The target is the RQC P-site tRNA stabilizing factor from Acidobacteriota, or possibly one domain of it.

Target sequence: MRLDLFLKATRLIARRTLAQKFCDAGMVSVNNSAAKSSREIKAGDKIEIKKGNRLTKVSVTQVPDKKQVSRQDAVNLYKIISEEVLHEDAPFEINLAAGEHNSEKADF

Its binding site combines positively charged residues (Lys8, Arg11, Arg15, Lys21, Lys51, Arg71) with nonpolar ones (Ile13, Ala14, Leu18, Phe22). A 63-residue minibinder meets it mainly through its second and third helices.

Starting binder: SLYERLLEIYENAEGELNRYQYYEAKRIAEQLEKRGLENLSSEEMDLVFYVGMLIDEYEERNQ

The two are predicted to dock like this:
């Protein structure tokens, strides 16, 4: 099954045209390599999806025989390995500058 | 703006699109996506995904 169809069938990206655009933009990886929307998906493949600052990694459990899969059955096609959110926190080192009188940046 | 119109549809739908909301949401979402994914703000991207789920649910319900 094509990667774009698999992403739609699982509802990981619920619209096929959007799934294709994600692949074209290099936002989808299969087994640690950026993948084309036409990439054939197999059981055991690992898919990473970058949506802005969010990274979702899944393992393919099975590839469906048909394009239409119920939402209830869709969750059986993969396992979530990880979900990460990139945070824009101040670096740890910045806290040291908050104690100095000559800190022109007013670092906190 | 396209974002504001799509957000209004999303909020008024309360989790389920009617027929008019479906066609309008699909049209607006496609217009936003045509601008290029790199040109969408975080808020626009999130809204496109949330509305995309409602569009999928509508299509499944009405096949």
């Amino acid at each position: 099954m094509r990667l774009d169809l698999f992403l739609k069938a699982t509802r990981l990206i619920a619209r096929r045209t959007l799934a294709q655009k994600f692949c074209d933009a290099g936002m989808v990886s299969v087994n640690n390599s950026a993948a084309k929307s036409s990439r054939e998906i197999k059981a055991g493949d690992k898919i990473e999806i970058k949506k802005g600052n969010r990274l979702t990694k899944v393992s393919v459990t099975q590839v469906p025989d048909k394009k239409q899969v119920s939402r209830q059955d869709a969750v059986n096609l993969y396992k979530i390995i990880s979900e990460e959110v990139l945070h824009e926190d101040a670096p740890f080192e910045i806290n040291l500058a908050a104690g100095e009188h000559n800190s022109e940046k007013a670092d906190f | 703006s396209l974002y504001e119109r799509l957000l209004e549809i999303y909020e008024n739908a309360e989790g389920e699109l009617n027929r008019y909301q479906y066609y309008e949401a699909k049209r607006i979402a496609e217009q936003l996506e045509k601008r290029g994914l790199e040109n969408l703000s975080s808020e626009e991207m999130d809204l496109v995904f949330y509305v995309g789920m409602l569009i999928d649910e509508y299509e499944e319900r009405n096949q």

All structures and binding effects here are computed, not measured. Each mutant alters the working design, the best binder so far, and is compared with it. Substitutions carry forward only where stated.

## Mutant 1

Problem: State how E57D alters the predicted interaction with the target.

Solution: It is enhanced, and E57D enters the working design. On helix 3, Glu57 only rests against target Arg71; the shorter aspartate forms a salt bridge with it, probably by placing its charge better.

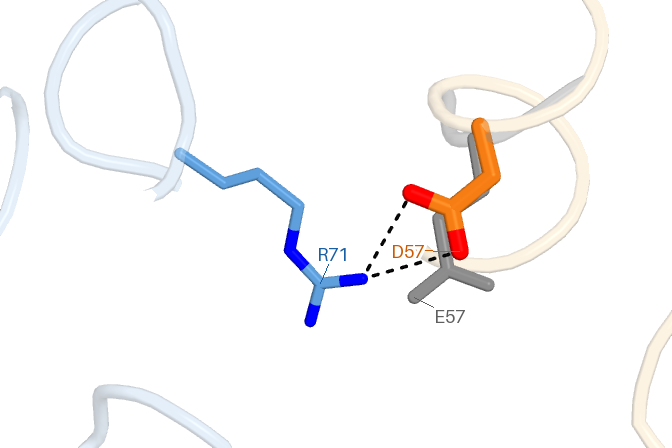
E57D beside target Arg71, with the old side chain gray, the new one orange and target residues blue. Throughout, dashed lines are the polar contacts of just the one model drawn; the text counts only contacts that most of the models share.

## Mutant 2

Problem: Estimate whether M45F with I55M improves, impairs or maintains binding.

Solution: Predicted binding is severely impaired. On helix 3, Met45 lies against target Phe22 and Lys51, and Ile55 against target Arg15. The mutant yields no reliable complex, so neither substitution can be singled out.

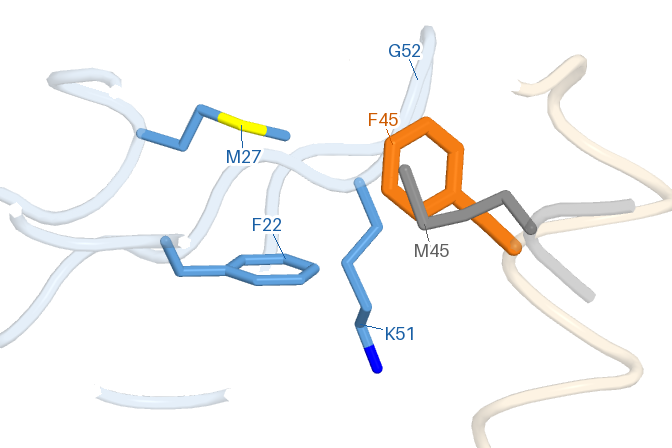
M45F with target Phe22, Met27, Lys51 and Gly52.

## Mutant 3

Problem: Would E33R with M45L strengthen the binder's grip?

Solution: No, the modelled grip is far weaker, with no dependable placement. Glu33, on helix 2, pairs with target Arg15, which arginine might repel. Leucine could also disturb Met45's packing on target Phe22.

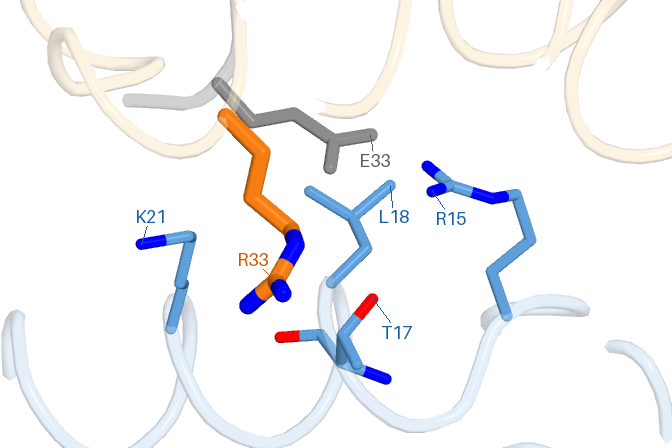
E33R, laid onto the earlier pose, with target Arg15, Thr17, Leu18 and Lys21.

## Mutant 4

Problem: Does D57M with E60D impair binding?

Solution: Yes, predicted binding falls. Met57 touches target Arg71 but cannot form Asp57's salt bridge. Asp60 keeps Glu60's bridge to target Arg11 and adds Arg71, and other bridges appear. Losing Asp57 may outweigh these gains, though its effect is not isolated.

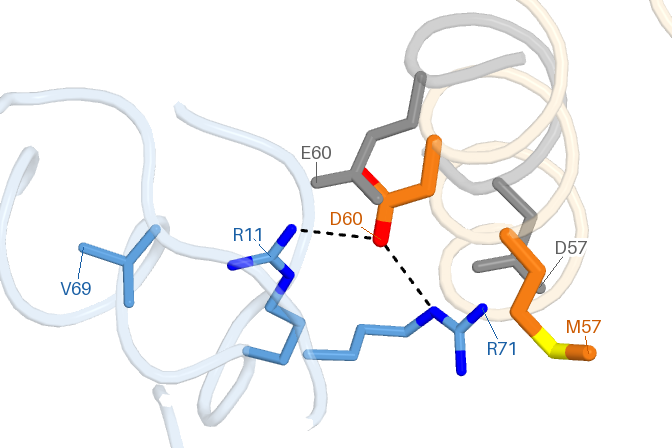
E60D and D57M with target Arg11, Val69 and Arg71.

## Mutant 5

Problem: Assess whether G52N is likely to gain or lose affinity.

Solution: It is expected to lose a great deal. Gly52, on helix 3, grazes target Ala14 and Arg15. Asparagine hydrogen-bonds to Arg15 and touches target Leu18, but the binder shifts, its Glu33 loses Arg15, and its Lys26 nears that like charge. There seems to be little room here.

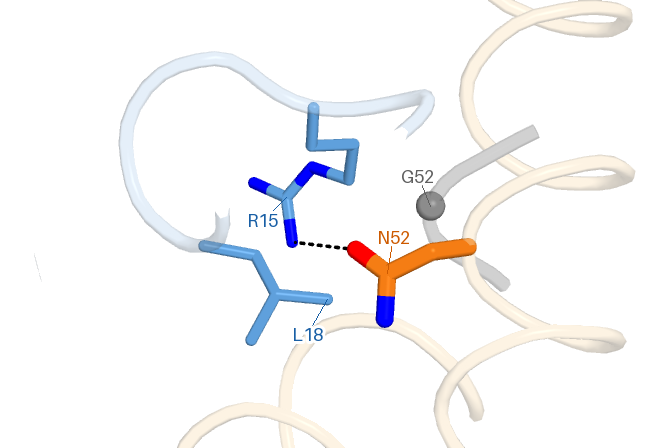
G52N with target Arg15 and Leu18.

## Mutant 6

Problem: State how G52Y with D57W alters the interaction.

Solution: The predicted interaction is greatly diminished, and no credible complex emerges. Tyrosine may crowd the gap by target Ala14 and Arg15, while tryptophan removes the charge that pairs with target Arg71.

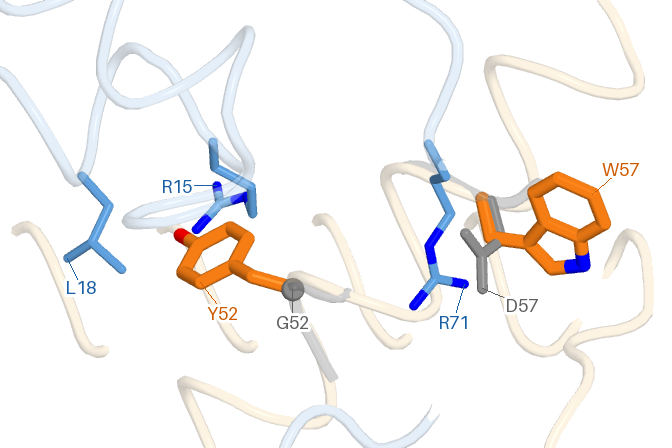
G52Y and D57W, laid onto the earlier pose, with target Arg15, Leu18 and Arg71.

## Mutant 7

Problem: Estimate the effect of E43R with M53E on binding.

Solution: Predicted binding improves, and both helix 3 substitutions are kept. Met53 lies against target Arg11, Ala14 and Arg71; glutamate instead forms a salt bridge with Arg71. Arg43 brushes target Glu104, where Glu43 had no lasting contact. The bridge is a plausible cause, but neither change is tested alone.

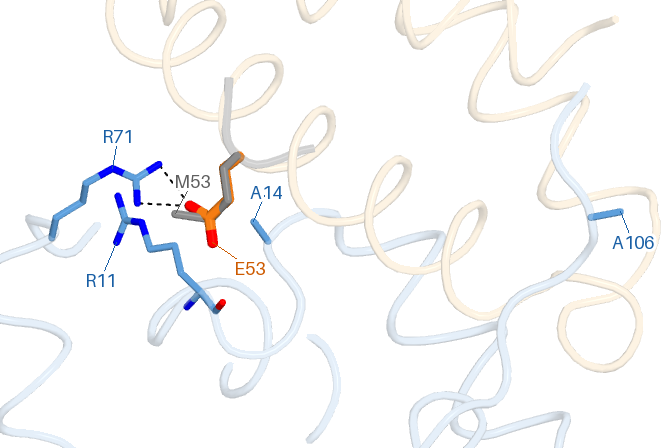
M53E with target Arg11, Ala14, Arg71 and Ala106.

## Mutant 8

Problem: Would S41V strengthen the grip?

Solution: No, the computed grip weakens sharply and the binder shifts. Neither serine nor valine at this loop position holds the target, so contacts do not explain the loss.

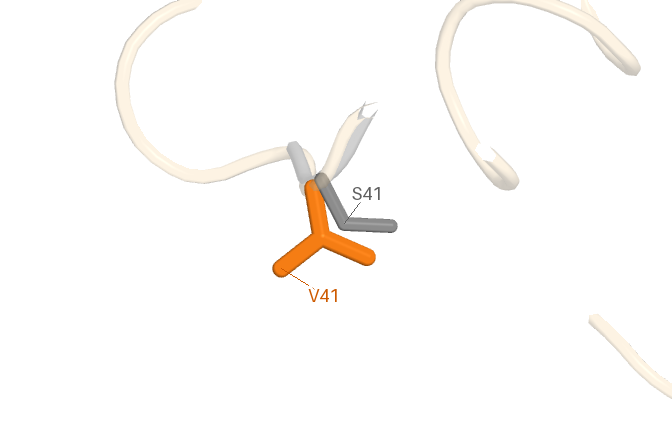
S41V, with the old binder laid onto the new pose and no target residue close enough to draw.

## Mutant 9

Problem: Does R35F with F49L impair binding?

Solution: Yes, heavily, in the prediction. Phe49, on helix 3, contacts target Ile13, Leu18, Phe22 and Lys51; leucine keeps only the last two, perhaps underfilling the patch. On helix 2, Phe35 reaches target Phe108, where Arg35 had no steady partner. The binder moves, and its Glu30 and Glu53 lose their salt bridges.

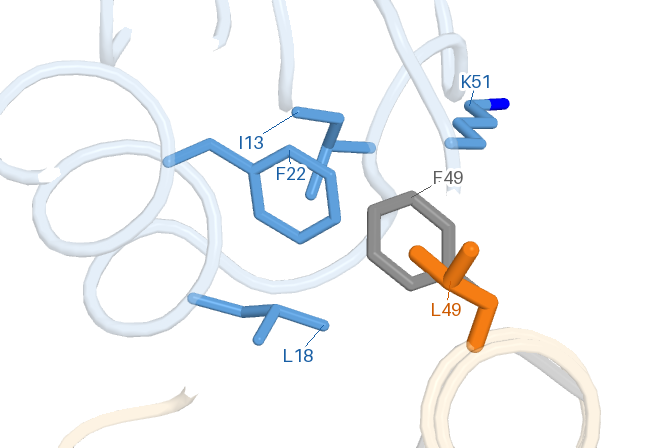
F49L, with the old binder laid onto the new pose, beside target Ile13, Leu18, Phe22 and Lys51.

## Mutant 10

Problem: Assess whether E4S gains or loses affinity.

Solution: Likely neither; predicted affinity roughly holds, and Glu4 stays. This helix 1 position makes no persistent target contact with either side chain.

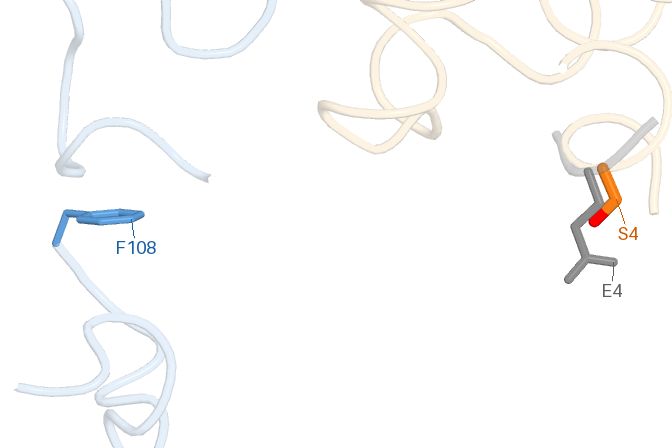
E4S with target Phe108.

## Mutant 11

Problem: State how G52Q alters the interaction.

Solution: The modelled interaction is drastically diminished, with no trustworthy pose. As with asparagine, the added side chain probably cannot fit where glycine approaches target Ala14 and Arg15.

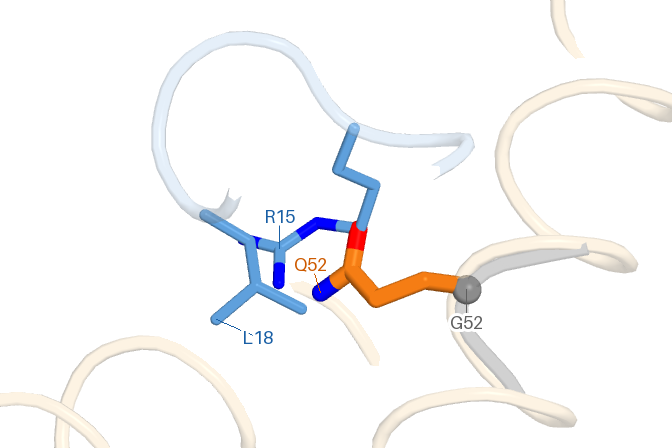
G52Q, laid onto the earlier pose, with target Arg15 and Leu18.

## Mutant 12

Problem: Estimate whether F49Q improves, impairs or maintains binding.

Solution: It is predicted to impair it. In a shifted pose, glutamine hydrogen-bonds to the backbone of target Arg11 and Ala14 and keeps Ile13, but loses Leu18, Phe22 and Lys51. Polar bonds apparently cannot replace the ring's broad nonpolar packing.

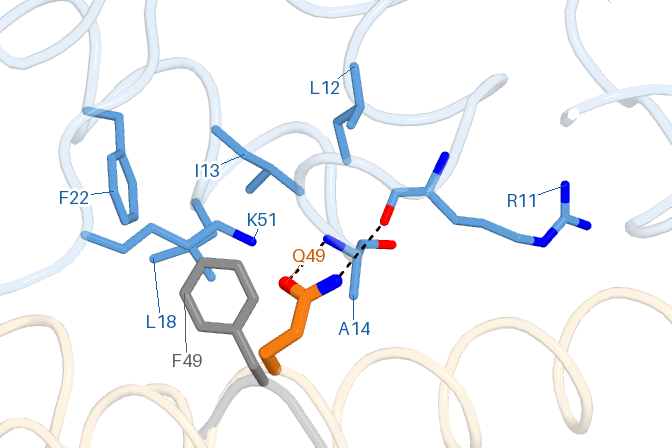
F49Q with target Arg11, Leu12, Ile13, Ala14, Leu18, Phe22 and Lys51.

## Mutant 13

Problem: Would E30K strengthen the grip?

Solution: No, the predicted grip weakens. Glu30, on helix 2, forms a salt bridge with target Arg15. Lysine finds no stable partner, and its positive charge probably suits this neighborhood poorly.

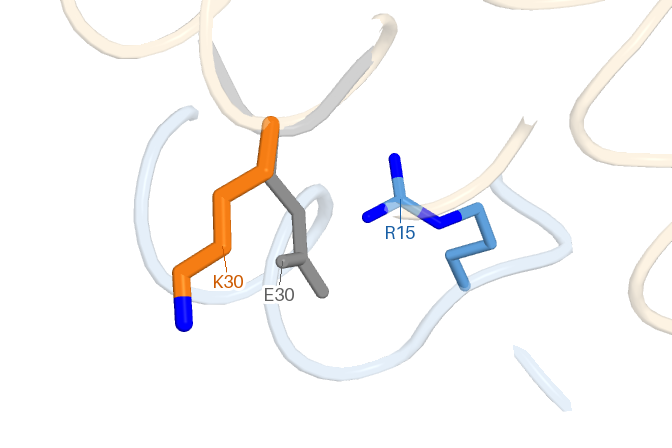
E30K with target Arg15.

## Mutant 14

Problem: Does E44S with E53L impair binding?

Solution: Yes, computed binding drops steeply, and the binder's placement is uncertain. Glu44, on helix 3, has no regular target contact, so suspicion falls on losing Glu53's bridge to target Arg71, although the effects are not separated.

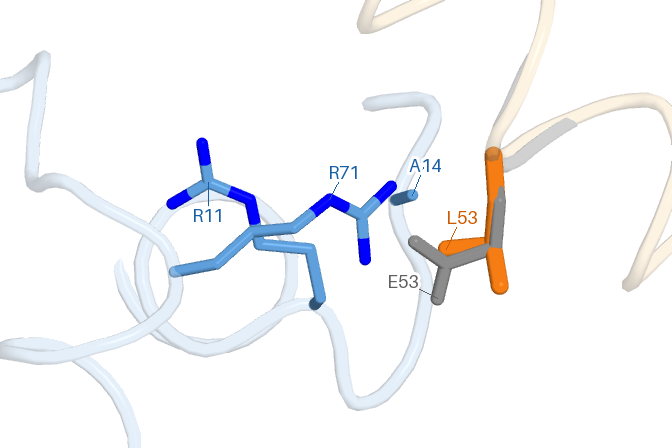
E53L, laid onto the earlier pose, with target Arg11, Ala14 and Arg71.

## Mutant 15

Problem: Assess whether I55F gains or loses affinity.

Solution: A large loss is expected. Phenylalanine rests on target Arg15 as isoleucine does, but the binder's Glu30 loses its bridge to that arginine. The bulky ring may disturb the fit around it.

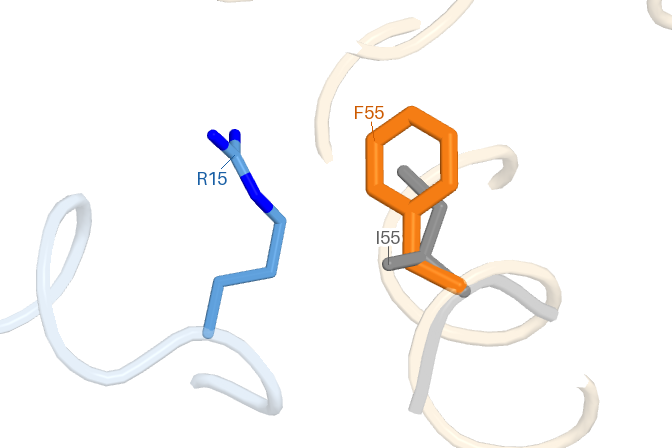
I55F with target Arg15.

## Mutant 16

Problem: State how E33Y alters the interaction.

Solution: The predicted interaction is much diminished. Tyrosine replaces the salt bridge to target Arg15 with a hydrogen bond, keeps Leu18 and adds Lys21, while the binder shifts. A compact, charged residue seems better suited here.

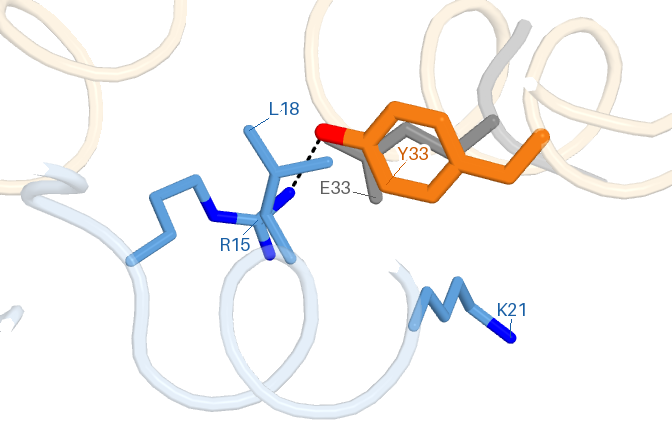
E33Y with target Arg15, Leu18 and Lys21.

## Mutant 17

Problem: Estimate the effect of I55L with D56A on binding.

Solution: Predicted binding improves, and both are kept. Leu55 preserves the contact with target Arg15. Ala56 gives up Asp56's bridge to target Lys8 and rests on target Arg11. The binder resettles: its Glu59 now pairs with Lys8 and its Asp57 with Arg11, while its Glu30 and Glu60 lose their bridges. The new fit may explain the gain, which cannot be assigned to either substitution alone.

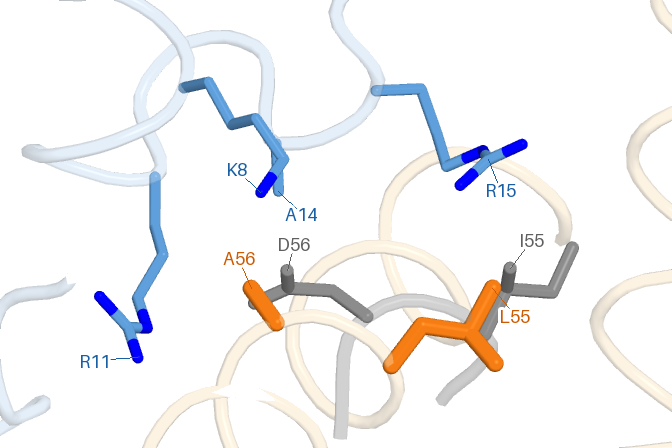
D56A and I55L with target Lys8, Arg11, Ala14 and Arg15.

## What the target wants

The best design carries E43R, M53E, I55L, D56A and E57D. It is predicted to bind far better than the starting binder, through a confidently modelled interface.

Final binder: SLYERLLEIYENAEGELNRYQYYEAKRIAEQLEKRGLENLSSREMDLVFYVGELLADYEERNQ

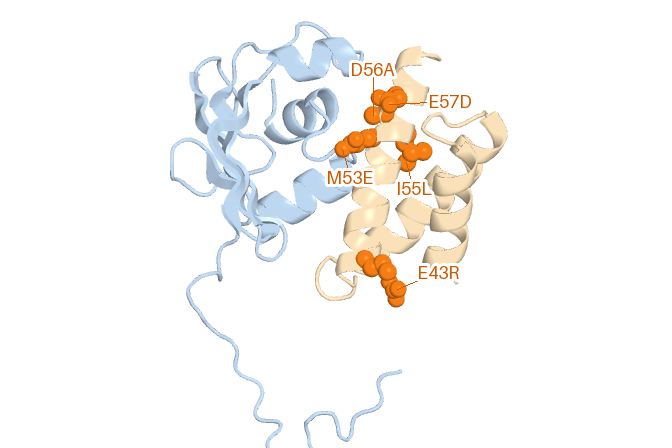
The final complex, with the target pale blue, the binder pale orange and side chains that differ from the start as orange spheres.

The predictions favor nonpolar packing flanked by acidic residues. The binder's aromatic Phe49 covers target Ile13, Leu18 and Phe22, with its Leu37 and Met45 also meeting Phe22. The binder's Glu33 pairs with target Arg15, Asp46 with Lys51, Glu53 with Arg71, Asp57 with Arg11 and Arg71, and Glu59 with Lys8. Not every acid is needed: alanine serves at binder position 56, alongside leucine at 55.

The predictions also favor keeping the binder's Gly52 and Ser41. They argue against a positive charge at position 30, aromatic bulk at 33 or 55, and a smaller polar residue at 49.